Engineer: The target is the putative N-acetyltransferase YjaB from Dyella. Its site spans helices bearing aromatic and acidic side chains, several strands and nearby loops.

Target: MTLPISIRAASAADEPRITEVWEAAVRATHDFLAEEDIIFFRSFLPHIFGRLNVRVIERDGHVEGFIATNGHHVEALFVNPTLHGQGLGRRLLDQVITEAPSHPAWTTDVNEQNPQAVRFYRRYGFVEMGRSELDGSGRPFPLLHLVLRA

Starting minibinder: MTEAERIGEEFGEEMFRIEEEAESEEEAERRVFEAALEAYKRAYRAIHGEEAPAGVEETIRKIVAAYMDGSLLRKLPQ

Analyst: Every complex and binding effect here is computed, not measured. Residues belong to the binder unless assigned to the target.

Engineer: If the M15I+T59H+L73F variant were made, would it lose grip on the target?

Analyst: No, its predicted grip tightens, making it the current lead. In helix 4, F73 keeps leucine's contacts with target I48, L52, E75 and A76 and adds target F49, plausibly filling that largely hydrophobic patch better. H59 gains a hydrogen bond to target D37, while I15 retains methionine's partners. Their contributions can't be separated.

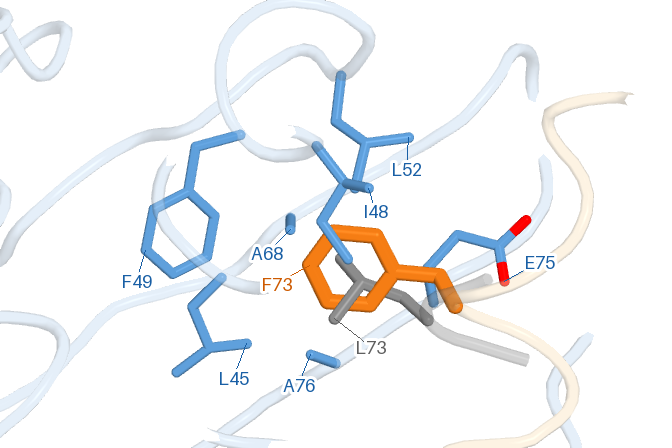
L73F near target I48, F49 and L52, with the old side chain gray, the new orange and target residues blue. These views use one predicted model apiece and draw its polar contacts as dashes; the text counts only contacts that most of the models share.

Engineer: In what direction, if any, would Y44F+I47V+Q78N move binding?

Analyst: Downward, by prediction. The shorter N78 loses glutamine's packing against target D109, V110 and L143, and its backbone hydrogen bonds go too. In helix 2, V47 no longer reaches target E36, although binder F44 still does.

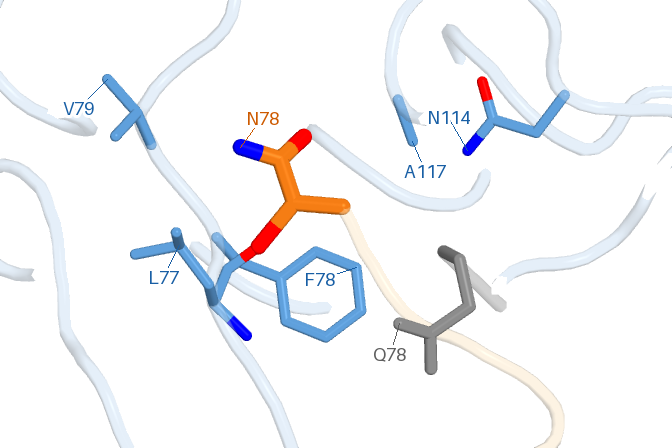
Q78N near target L77, F78 and N114, with the old binder laid onto the new pose.

Engineer: Is K75I deleterious to binding?

Analyst: No, it is predicted to be advantageous and is kept. Isoleucine gives up lysine's hydrogen bond to the backbone of target G136 but still rests against target G136 and S137. A branched hydrophobic side chain may suit this spot better than a flexible, charged one.

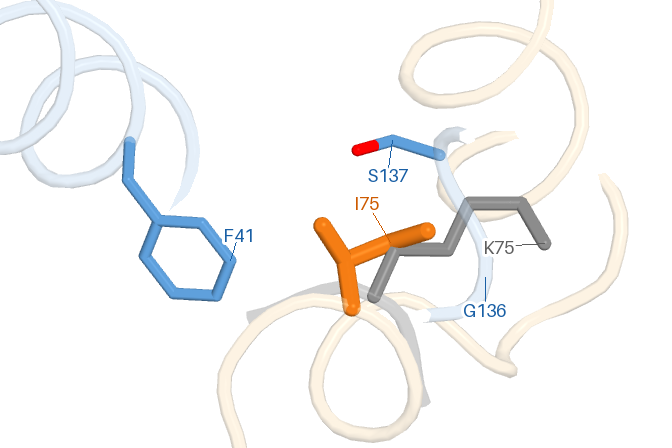
K75I beside target F41, G136 and S137.

Engineer: Would I15L+I75L loosen the grip?

Analyst: Yes, the modelled grip loosens. Both leucines keep the isoleucines' partners, and L75 adds a backbone hydrogen bond to target R139. Polar contacts elsewhere come and go, leaving no clear explanation.

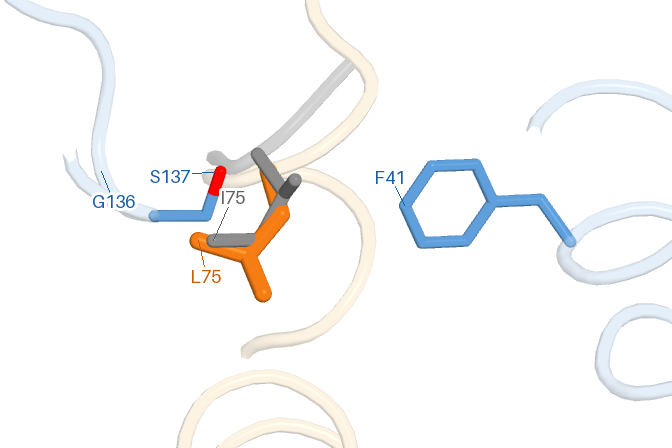
I75L beside target F41, G136 and S137.

Engineer: Which way would V32I+H59S move binding?

Analyst: Upward in the prediction, so both mutations join the current lead. In helix 3, histidine's hydrogen bonds to target S137 and R139 give way to one from serine to the backbone of target S137. A small polar residue may fit that loop better. I32 makes no steady target contact, but could contribute indirectly.

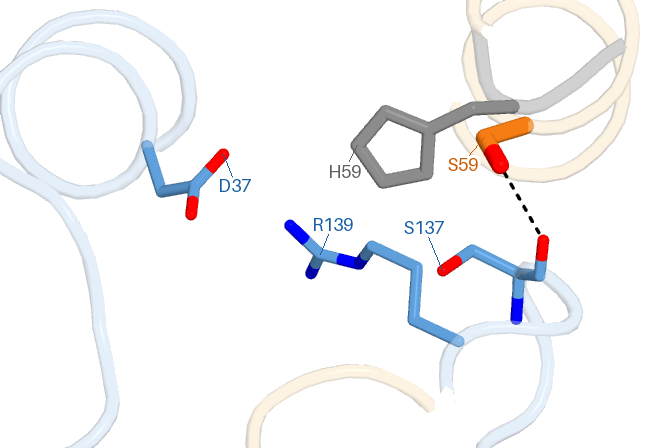
H59S with target D37, S137 and R139.

Engineer: Is R74N harmful to binding?

Analyst: Yes, the predicted harm is large. Arginine lies against target H73 and forms a salt bridge with target E75, whereas asparagine only grazes the surface. It probably lacks both the reach and the charge.

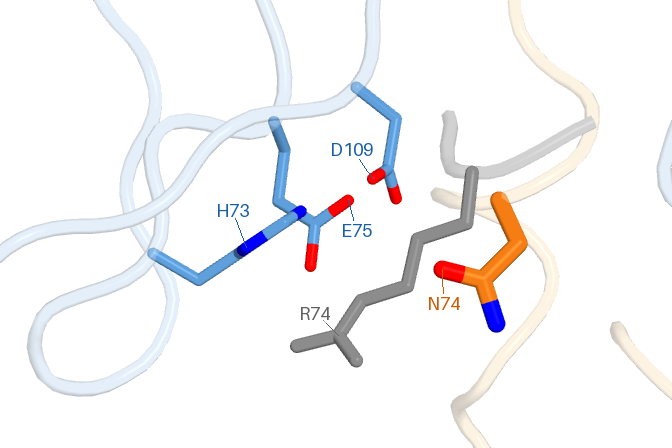
R74N with target H73, E75 and D109.

Engineer: Would an M68E variant lose grip?

Analyst: Yes, its grip is expected to loosen. Methionine and glutamate both merely brush target R51, so the contacts don't explain it. An opposite charge nearby doesn't guarantee a salt bridge.

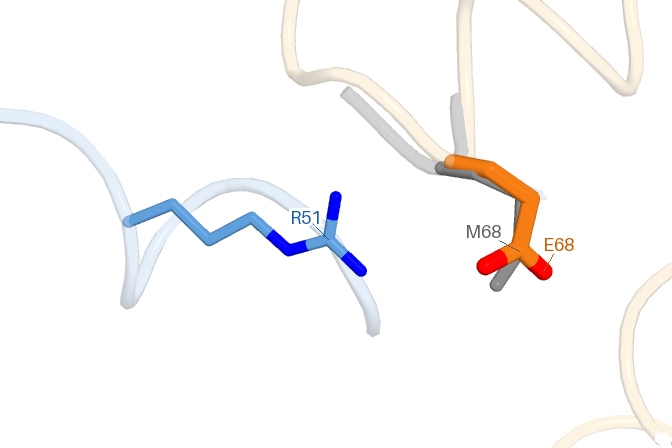
M68E near target R51.

Engineer: Where would Y44H+K62V+L72M take binding?

Analyst: Far downward, as computed. H44 trades tyrosine's packing against target E36 for a hydrogen bond, while V62 and M72 keep the same partners. Elsewhere, E19 loses its salt bridge to target R51 and S59 its hydrogen bond to target S137. No single mutation can be blamed.

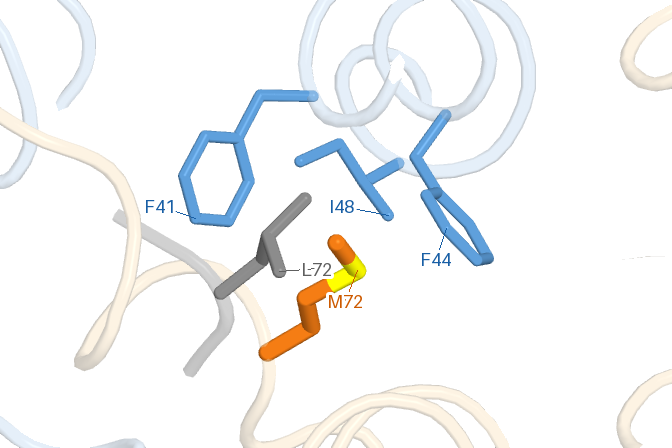
L72M among target F41, F44 and I48.

Engineer: Is Y44Q+L72M deleterious?

Analyst: Yes, predicted binding weakens. Q44 adds a hydrogen bond to target E36, but its neighbour H48 stops packing there. M72 touches target F41 and F44 yet loses leucine's contact with target I48. The new bond may not repay the lost packing.

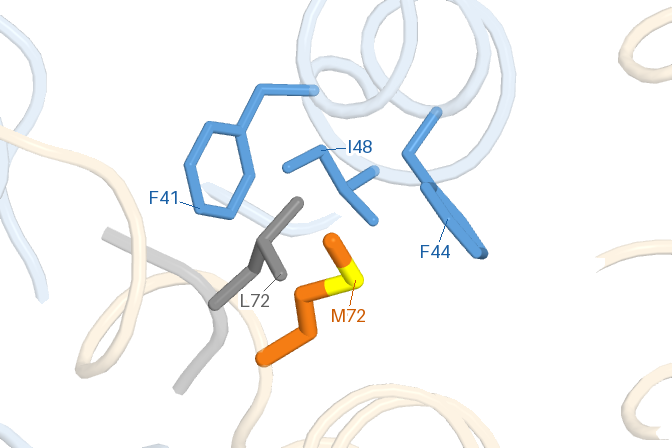
L72M with target F41, F44 and I48.

Engineer: If I15R+F73L were made, would its grip slip?

Analyst: Yes, severely by prediction. The variant can't be placed reliably, so its contacts are unknown. I15 sits against target F44 and H47, where a charge may be poorly tolerated, and F73L removes a ring from the hydrophobic patch. The starting design docks with L73, which casts suspicion on arginine without isolating it.

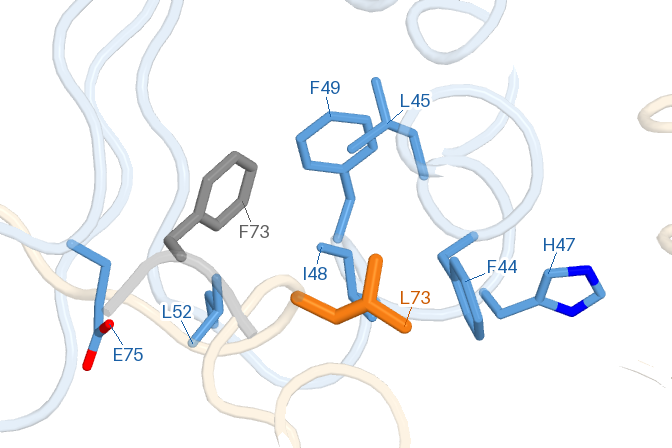
F73L near target L45, I48 and F49, with the variant laid onto the earlier design's pose.

Engineer: In what direction would G8V+Y44H shift binding?

Analyst: Downward in the model. In helix 1, V8 meets target I39 and F40, but glycine's backbone hydrogen bond to target S43 disappears, as does F11's contact there. Added bulk may hold the helix away, though H44, newly hydrogen-bonded to target E36, could also matter.

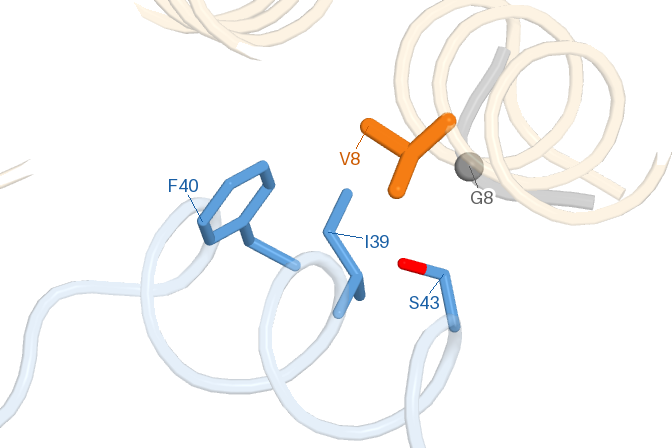
G8V beside target I39, F40 and S43.

Engineer: Is F16L+S59N+L72G detrimental?

Analyst: Yes, it is predicted to be very detrimental. L16 still meets target H47, and N59 keeps the hydrogen bond to target S137. Glycine, however, forfeits L72's packing against target F41, F44 and I48, and neighbouring F73 loses partners too. That makes L72G the likeliest cause, especially as glycine can destabilize helices.

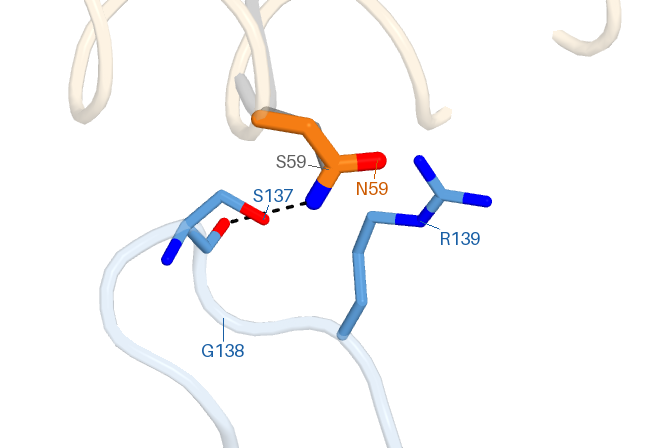
S59N beside target S137, G138 and R139.

Engineer: Would I47H cost the binder grip?

Analyst: Yes, the computed grip loosens greatly. Isoleucine lies across target E35 and E36, while histidine touches only the former. Glutamates have nonpolar stems, which an aliphatic side chain may cover better.

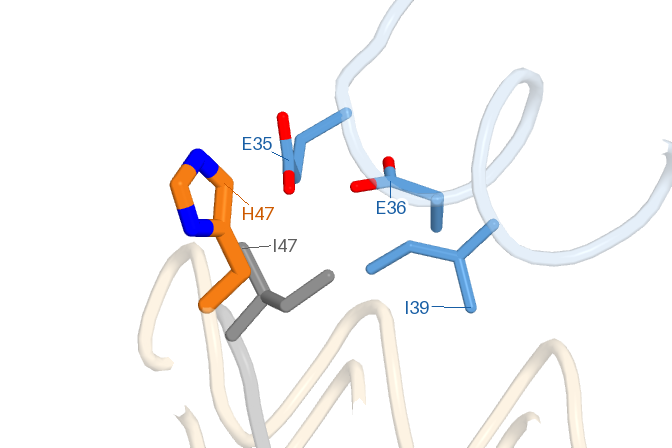
I47H near target E35, E36 and I39.

Engineer: Which way would binding go with S59Q+I75L?

Analyst: Steeply downward, the prediction says. The longer Q59 loses serine's hydrogen bond and hardly meets the target loop. L75 again gains a backbone hydrogen bond to target R139, but lacks the contact with target F41 that I75 makes in the current lead. Either loss could contribute.

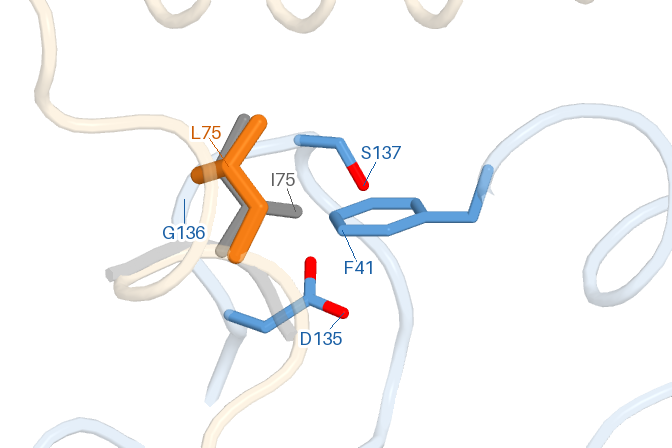
I75L near target F41, D135, G136 and S137.

Engineer: Is I15T+Y40W+L76F deleterious?

Analyst: Yes, strongly so in the model. W40 preserves tyrosine's contacts, including the hydrogen bond to target D37. But T15 loses target F44, and F76 loses target W22 and L33, so reduced hydrophobic packing is a plausible cause.

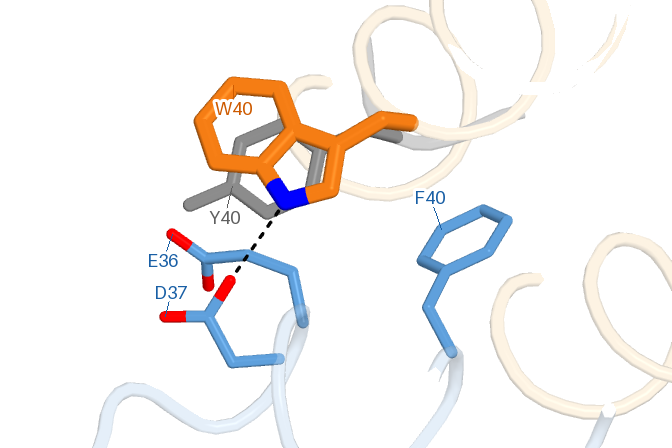
Y40W with target E36, D37 and F40.

Engineer: Would the L76A variant lose grip?

Analyst: Yes, its predicted grip loosens sharply. In the binder's tail, leucine spans target W22, L33 and F41, while alanine reaches only the last. P77 and Q78 also change contacts, suggesting that leucine anchors the tail.

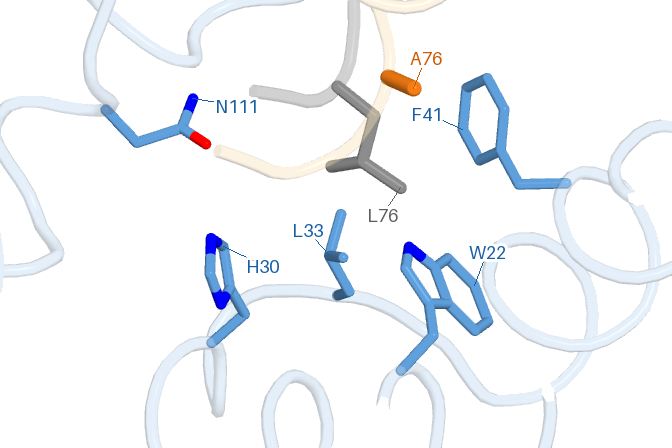
L76A among target W22, L33 and F41.

Engineer: Which design comes out best across the rounds?

Analyst: The one carrying M15I+V32I+T59S+L73F+K75I, which is predicted to bind far better than the start, with a confidently modelled interface.

Final design: MTEAERIGEEFGEEIFRIEEEAESEEEAERRIFEAALEAYKRAYRAIHGEEAPAGVEESIRKIVAAYMDGSLFRILPQ

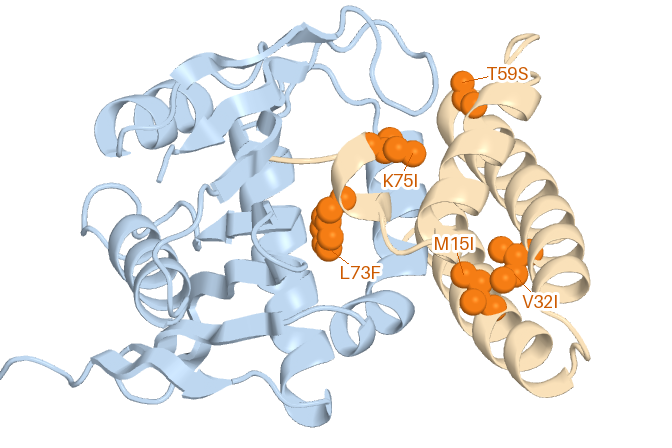
The final complex, with the target pale blue, the binder pale orange and side chains that differ from the start as orange spheres.

Engineer: What does this target want from a binder?

Analyst: The predictions favor hydrophobic cover for the target's helical stretch from F40 to F49, supplied by binder F11, I15, I63, Y67, L72 and F73. Single mutations give the firmest guidance, favoring isoleucine over lysine at 75, arginine at 74 for the salt bridge, leucine at 76 to anchor the tail, and isoleucine at 47 against the target's glutamates.

Combined mutations more tentatively favor glycine at 8, tyrosine at 44, a small polar serine at 59 and glutamine at 78. The predictions argue against trimming the leucines at 72 and 76, putting polar or charged residues at 15, or giving up packing merely to add a hydrogen bond.